# A nanobody against a bacterial VOC domain-containing protein

The nanobody covered a surface formed mainly by two helical stretches and nearby loops of its target, a bacterial VOC domain-containing protein. All structures and binding effects described here were computed, not measured.

Target sequence: MNVQGFHHVAIQARDIERVTAFYRDLLGFPELARHPRPDGTLRSIWVGVPGGGFLAIEASSGEPEGRPFRHEHPGLLLLAFRIARSERDSVVSELTQAGVTLEHQTKWTVYVRDPEGNRVALSHHPED

Starting nanobody: EVQLVESGGGLVQAGGSLRLSCVASGIPDLPYYMAWYRQPPGNERDWVATIRGTKTDYADSVKGRFTVSRDNAKNTLYLQMNSLEPEDTATYYCWDFKNNIWGQGTLVTVSS

The two are predicted to dock like this:
């Protein structure tokens, strides 16, 4: 078996345009495609991830669980994206100006949530 | 409370130009991250342009024809629309990312 890397990650969103705006406009992931349903409504939007693969943002009418993240619930913990160390200060500044709450920070990593509440990290580990 | 009010829509012939305005109220400054969307008759709302501070991004269908800009002194976001086509016919909305607030929209009709 010769796996060659991530093809894509899919997330669900009730507000597909708002979640897309977070990744496309704020994080700078270029919009690759929009996929309509047969009735013309949006099913998904794909955004490219620098370094390979894409994020598929899938429309959902479902209600989120509404629970805050808890470490004792096994499953996907976060999506982490690479940034350069030299970008750290500008990344923090832009997130703050856009009104995104910085939930945690480490020496190398900034933790936020997308508009659907998914945990997202921006990391320059191991760069000092 | 933040409120957004669009204006400047109307009937224009193909090839013409319009300038849309979005006035923000209930805040001292125009929000950092704003966008224009449009809803063609009978269709879903489409993204048109984004502004973040002074940085701008555009949908492929409007690149080179539309320009988003901000005037912070007037708490106003603008959309300059040039070389208008019948496919640009839509209700245009401005949007504030931080507060998730939409304006009520302004109708643009482009006749052939």
């Amino acid at each position: 078996m010769n796996v060659q890397g991530f093809h894509h990650v899919a997330i669900q969103a009730r507000d597909i345009e708002r979640v897309t705006a977070f990744y496309r406009d704020l994080l700078g992931f270029p919009e690759l495609a929009r996929h309509p349903r047969p009735d013309g409504t949006l099913r998904s939007i794909w955004v490219g991830v620098p370094g390979g693969g894409f994020l598929a943002i899938e429309a959902s009418s479902g209600e989120p669980e509404g629970r805050p993240f808890r470490h004792e619930h096994p499953g996907l913990l976060l999506l982490a994206f690479r940034i350069a160390r030299s970008e750290r200060d500008s990344v923090v500044s832009e997130l703050t100006q856009a009104g995104v709450t910085l939930e945690h920070q480490t020496k190398w990593t900034v933790y936020v949530r997308d508009p659907e509440g998914n945990r997202v990290a921006l990391s320059h580990h191991p760069e000092d | 409370e933040v409120q957004l009010v669009e204006s400047g829509g109307g009937l224009v012939q193909a090839g013409g130009s319009l300038r849309l305005s979005c006035v923000a109220s209930g805040i001292p400054d125009l929000p950092y991250y704003m966008a224009w969307y449009r809803q063609p008759p009978g269709n879903e709302r489409d993204w048109v342009a984004t502004i973040r501070g002074t940085k701008t991004d555009y949908a492929d269908s409007v690149k080179g024809r539309f320009t988003v800009s901000r005037d912070n002194a007037k708490n106003t976001l603008y959309l300059q629309m040039n070389s208008l086509e019948p496919e640009d016919t839509a209700t245009y909305y401005c949007w504030d990312f931080k507060n998730n607030i939409w304006g009520q929209g302004t109708l643009v009709t482009v006749s052939s």

On the target, one stretch ran from Glu17 to Leu26, with Ala21 and Phe22 lying between the charged Arg18 and Asp25. The other presented Glu94, Gln97 and Ala98. Numbering is sequential along each chain, with no antibody scheme applied. Each variant was made from, and compared with, the best design so far, called the parent.

## CDR1 and CDR3 along the helices

Y32K replaced the CDR1 tyrosine that hydrogen-bonded to the target's Glu94 and packed against its Glu94, Gln97 and Ala98. This variant was predicted to bind far worse. No reliable pose emerged. Lysine could in principle pair with the glutamate, but a flexible chain was probably a poor substitute for a flat ring.

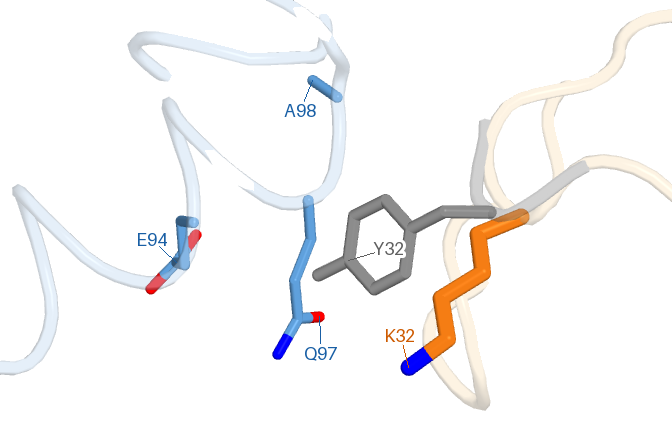
Y32K beside target Glu94, Gln97 and Ala98, with the old side chain gray, the new one orange and target residues blue. Throughout, dashed lines are the polar contacts of just the one model drawn; some don't hold up in repeat predictions, and the text doesn't count them.

W95E removed the CDR3 tryptophan resting on the target's Arg18 and Ala21. The substitution compromised predicted affinity. Glutamate only grazed Arg18, although the binder's Phe97 gained contact with Ala21. Opposite charge apparently could not replace the broad indole surface.

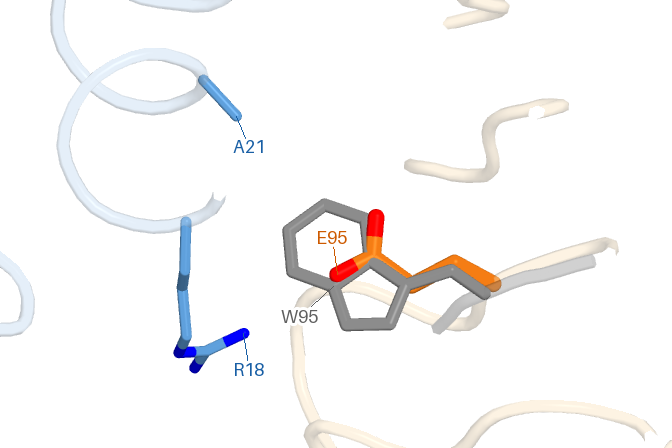
W95E with target Arg18 and Ala21.

Y33H changed a CDR1 tyrosine that hydrogen-bonded to the target's Ala21 backbone and Asp25, and packed on both residues and on its Ala98. With Y33H, the modelled binder gripped the target better, and it became the parent. Histidine kept the packing on Ala21 and Asp25 and the bond to Asp25, while the binder's Phe97 reached Ala21. Since histidine itself made fewer contacts, a shorter ring may simply have fitted more comfortably.

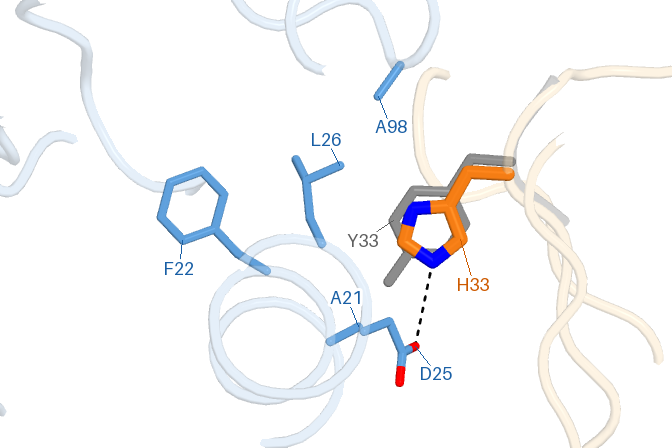
Y33H with target Ala21, Phe22, Asp25, Leu26 and Ala98.

Y32F and K98A came together. The binder's Tyr32 had bonded to Glu94 and packed on the target's Gln97 and Ala98; its Lys98, in CDR3, had touched the target's Gly99 and made a backbone hydrogen bond to Arg18. In simulations, the variant was predicted to bind less favorably than the parent. Phenylalanine kept the packing without the bond, and the new alanine barely reached the target. This pair alone could not show which loss mattered.

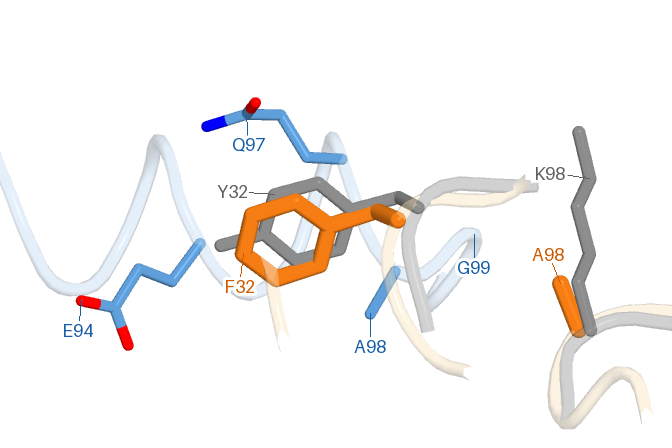
Y32F and K98A with target Glu94, Gln97, Ala98 and Gly99.

Y32F was then made alone, removing the hydroxyl that bonded to the target's Glu94. This binder was predicted to engage the target about as tightly as the parent, which was retained. The ring still lay on the target's Gln97 and Ala98, and the binder's His33 picked up Leu26. The hydroxyl seemed dispensable, pointing to K98A as the cause of the preceding loss.

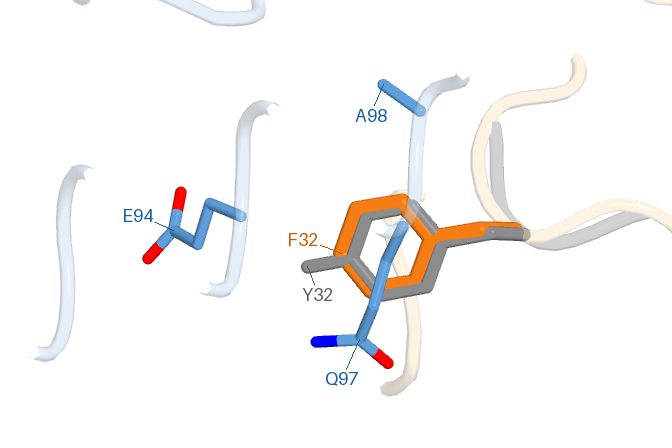
Y32F with target Glu94, Gln97 and Ala98.

Y32G and N100P removed the Tyr32 side chain from the Glu94 helix and replaced the CDR3 asparagine that packed on the target's Arg18. With both in place, predicted binding fell sharply, and the complex had no dependable pose. Glycine offers no side chain for packing and proline constrains the backbone, so either could have been responsible.

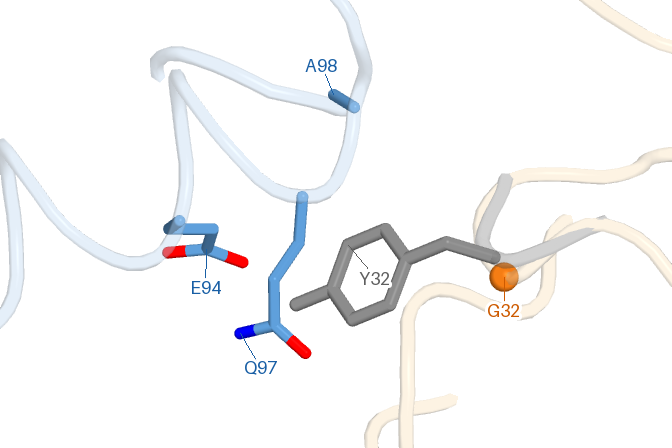
Y32G, laid onto the parent's pose, with target Glu94, Gln97 and Ala98.

## CDR3 around Arg18

Y32F was next paired with N100D, removing the hydroxyl bonded to the target's Glu94 and placing a charge where asparagine had touched Arg18. The variant was predicted to bind worse. Phe32 packed on the target's Glu94, Gln97 and Ala98. Asp100 formed a salt bridge with Arg18 but sat near the target's Asp15, and the binder's Lys98 lost its backbone bond to Arg18. As Y32F alone had been neutral, the aspartate's costs probably outweighed its salt bridge.

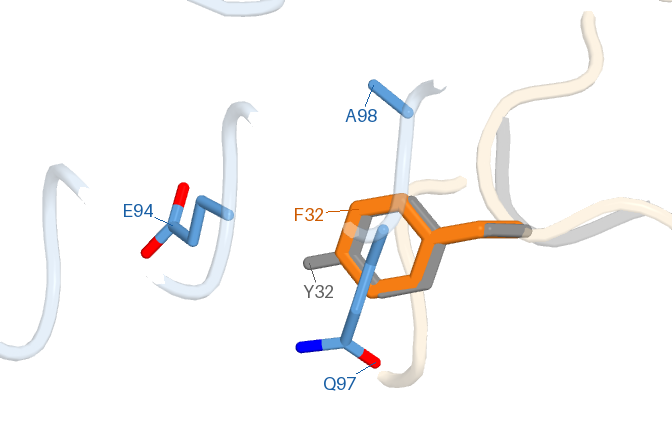
Y32F with target Glu94, Gln97 and Ala98.

N100Q lengthened the amide side chain lying against the target's Arg18 by one methylene. The substitution severely compromised predicted affinity. No trustworthy pose remained to explain this, but the unchanged functional group suggested that length or local loop shape mattered.

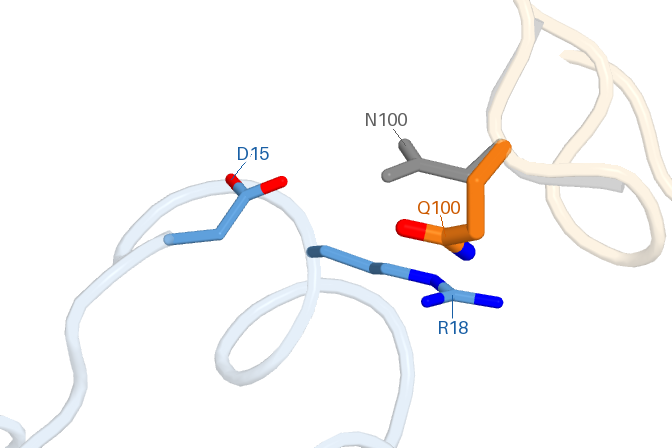
N100Q, laid onto the parent's pose, with target Asp15 and Arg18.

K98E reversed the charge of the binder lysine that touched the target's Gly99 and bonded through its backbone to Arg18. The modelled binder gripped the target far worse. Glutamate kept that bond and packed on the target's Ala98 and Gly99, so the contacts did not explain the drop. Together with K98A, it suggested that positive charge helped here.

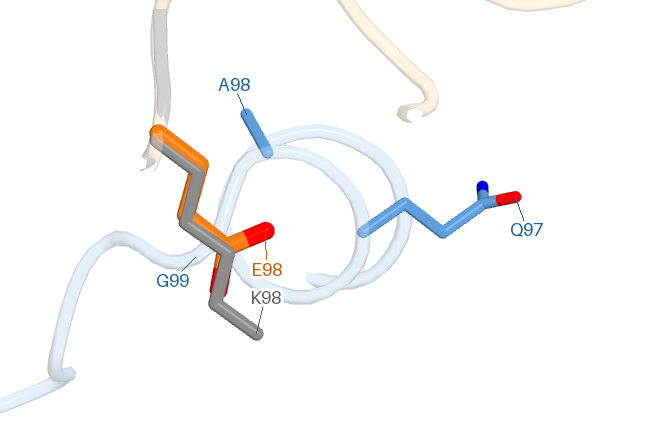
K98E with target Gln97, Ala98 and Gly99.

W95E was repeated in the His33 parent, where the tryptophan still covered the target's Arg18 and Ala21. The variant was computed to bind far less favorably than the parent. This time no convincing pose was found, reinforcing the inference that this patch needed a large ring.

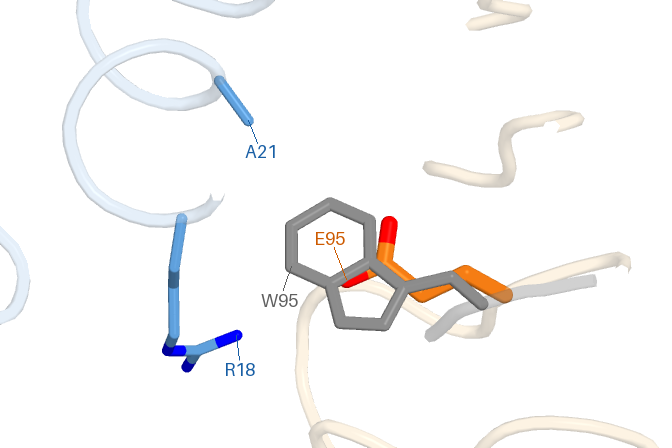
W95E with target Arg18 and Ala21.

N100L exchanged the asparagine on the target's Arg18 for a nonpolar side chain of similar length. This binder was predicted to engage the target much less tightly than the parent, and its placement was uncertain. With glutamine and aspartate also disfavored, the position seemed to want something at once short, polar and uncharged.

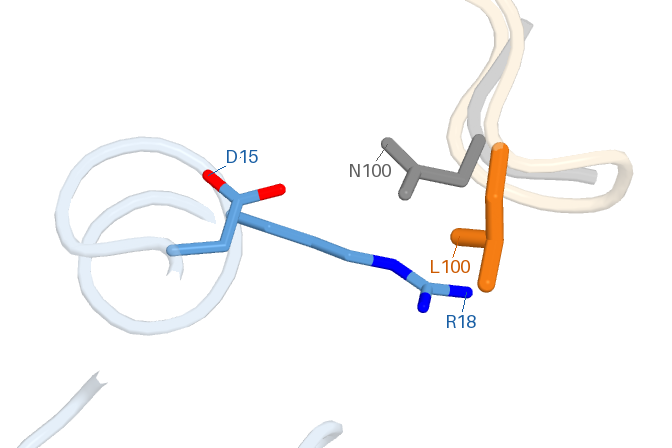
N100L, laid onto the parent's pose, with target Asp15 and Arg18.

F97L replaced the CDR3 phenylalanine that packed on the target's Ala21, Phe22 and Pro115 and bonded through its backbone to Arg18. With F97L in place, predicted binding fell. Leucine kept only Ala21. Elsewhere, the binder's Trp95 traded Ala21 for Glu17, its Tyr37 bonded to Glu17 and its His33 touched Leu26. These gains apparently did not make up for leaving the nonpolar patch at Phe22 and Pro115.

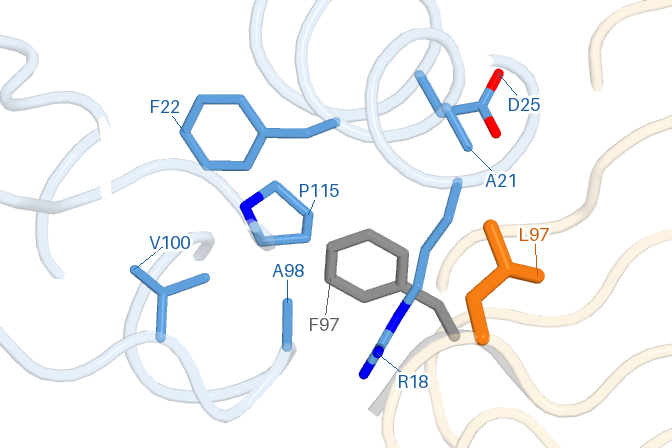
F97L with target Arg18, Ala21, Phe22, Asp25, Ala98, Val100 and Pro115.

## CDR2 and CDR1 around Asp25

R52K changed the CDR2 arginine that bonded to the target's Asp25 backbone, packed on Asp25 and Leu26, and formed a salt bridge with Glu94. The variant was predicted to bind worse. Lysine reproduced all these contacts, but the binder's Tyr32 lost its bond to Glu94. That bond had seemed dispensable, so the contacts explained little; arginine's broader guanidinium group may have bridged the helices better.

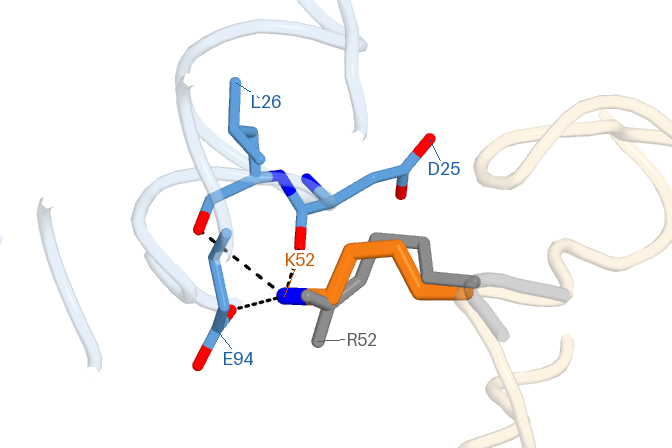
R52K with target Asp25, Leu26 and Glu94.

D57N neutralized a CDR2 aspartate that had no steady target contact in the parent, though it had lain near the target's Asp25 in the starting design. The substitution boosted predicted affinity and was carried forward. Asn57 hydrogen-bonded to Asp25, while the binder's His33 lost both its bond and its packing there. Replacing a negative charge with a hydrogen-bond donor probably suited this acidic spot.

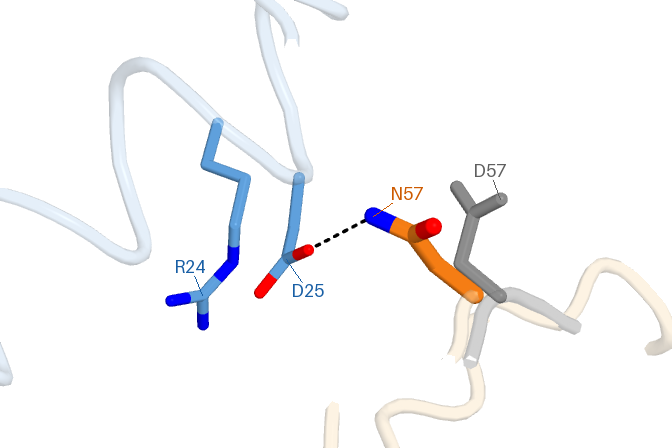
D57N with target Arg24 and Asp25.

Y32F and H33F were combined in this new parent, where the binder's Tyr32 packed on the target's Gln97 and Ala98, and its His33 on Ala21 alone. The modelled binder gripped the target better, and both substitutions were kept. Phe32 added packing on Glu94, and Phe33 spanned the target's Ala21, Asp25 and Ala98, while the binder's Phe97 left Ala21. With Asn57 bonding to Asp25, nonpolar rings may have filled this area better, although neither substitution was isolated in this parent.

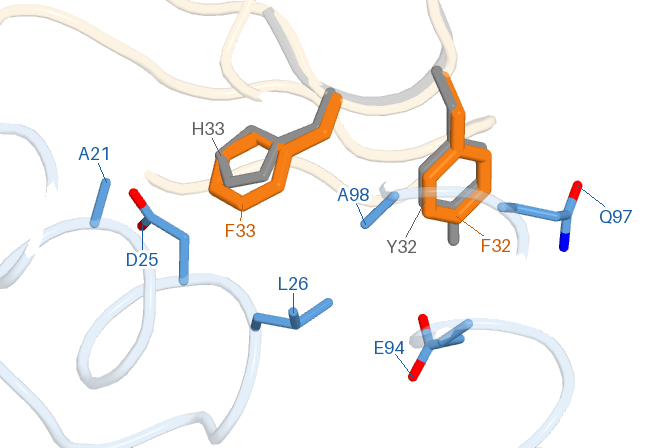
Y32F and H33F with target Ala21, Asp25, Leu26, Glu94, Gln97 and Ala98.

## CDR3 and CDR2 along the Arg18 helix

F97L was tried again, with the binder's Phe97 now packed on the target's Arg18, Phe22 and Pro115 and still backbone-bonded to Arg18. In simulations, the variant's predicted binding was far less favorable than the parent's. Leucine retained only the backbone bond. The binder's Tyr37 and Trp95 again gained contacts with Glu17, but Trp95 left Ala21, Phe33 left the target's Ala98, and framework Asp46 lost its salt bridge to the target's Arg34. The aromatic ring seemed to help seat the wider interface.

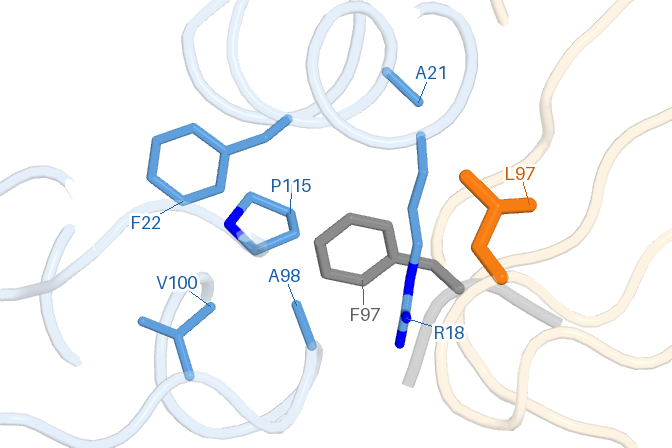
F97L with target Arg18, Ala21, Phe22, Ala98, Val100 and Pro115.

T50D replaced the CDR2 threonine that hydrogen-bonded to and packed on the target's Asp25. This binder was predicted to engage the target much less tightly than the parent. Aspartate gained a salt bridge with the target's Arg24, but pressed against Asp25 without the hydrogen bond, and the binder's Asp46 lost Arg34. Repulsion from Asp25 probably dominated, mirroring the result at position 57.

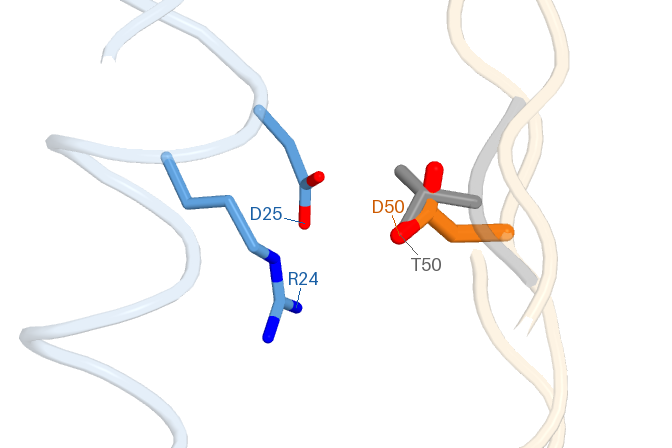
T50D with target Arg24 and Asp25.

F97L and N100F together altered the binder's ring on Arg18, Phe22 and Pro115 and its asparagine beside Arg18. With both in place, predicted binding fell steeply, and no credible pose was obtained. F97L alone had already been very costly in this parent, so the effect of N100F could not be separated.

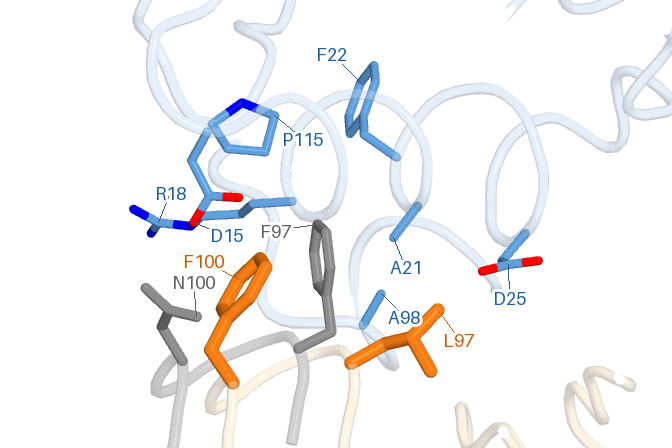
F97L and N100F with target Asp15, Arg18, Ala21, Phe22, Asp25, Ala98 and Pro115.

## What the target wants

The best design carried Y32F, Y33F and D57N relative to the start. It had a confidently modelled interface and was predicted to bind far better than the starting nanobody.

Final nanobody: EVQLVESGGGLVQAGGSLRLSCVASGIPDLPFFMAWYRQPPGNERDWVATIRGTKTNYADSVKGRFTVSRDNAKNTLYLQMNSLEPEDTATYYCWDFKNNIWGQGTLVTVSS

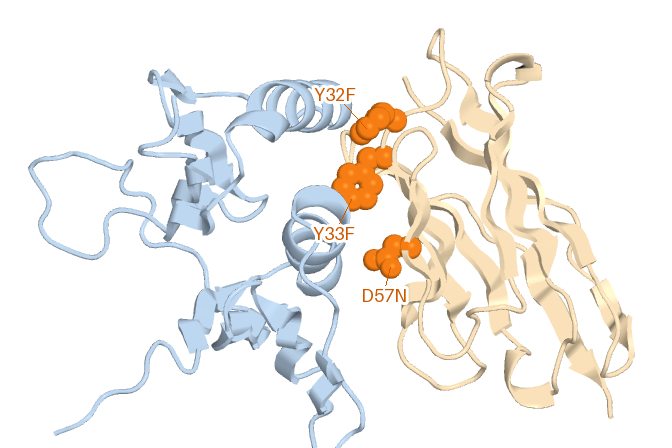
The final complex, with the target pale blue, the binder pale orange and side chains that differ from the start as orange spheres.

The predictions favored aromatic packing across both helices. In the binder, that meant Trp95 on Arg18 and Ala21, Phe97 against Phe22 and Pro115, a phenylalanine or tyrosine at 32 on the Glu94 helix, and a ring at 33, with phenylalanine in the best design.

Around the target's Asp25, they favored neutral hydrogen-bond donors at binder positions 50 and 57, and arginine at 52 reaching across to Glu94. The binder's Lys55 also paired with Glu94 but was never varied. In CDR3, they favored keeping lysine at 98 and the short, neutral asparagine at 100.

They disfavored replacing the binder's rings with nonaromatic side chains and placing acids at its positions 50, 57, 95, 98 or 100. A new salt bridge to the target's Arg18 or Arg24 did not pay off when it brought the acid close to Asp15 or Asp25.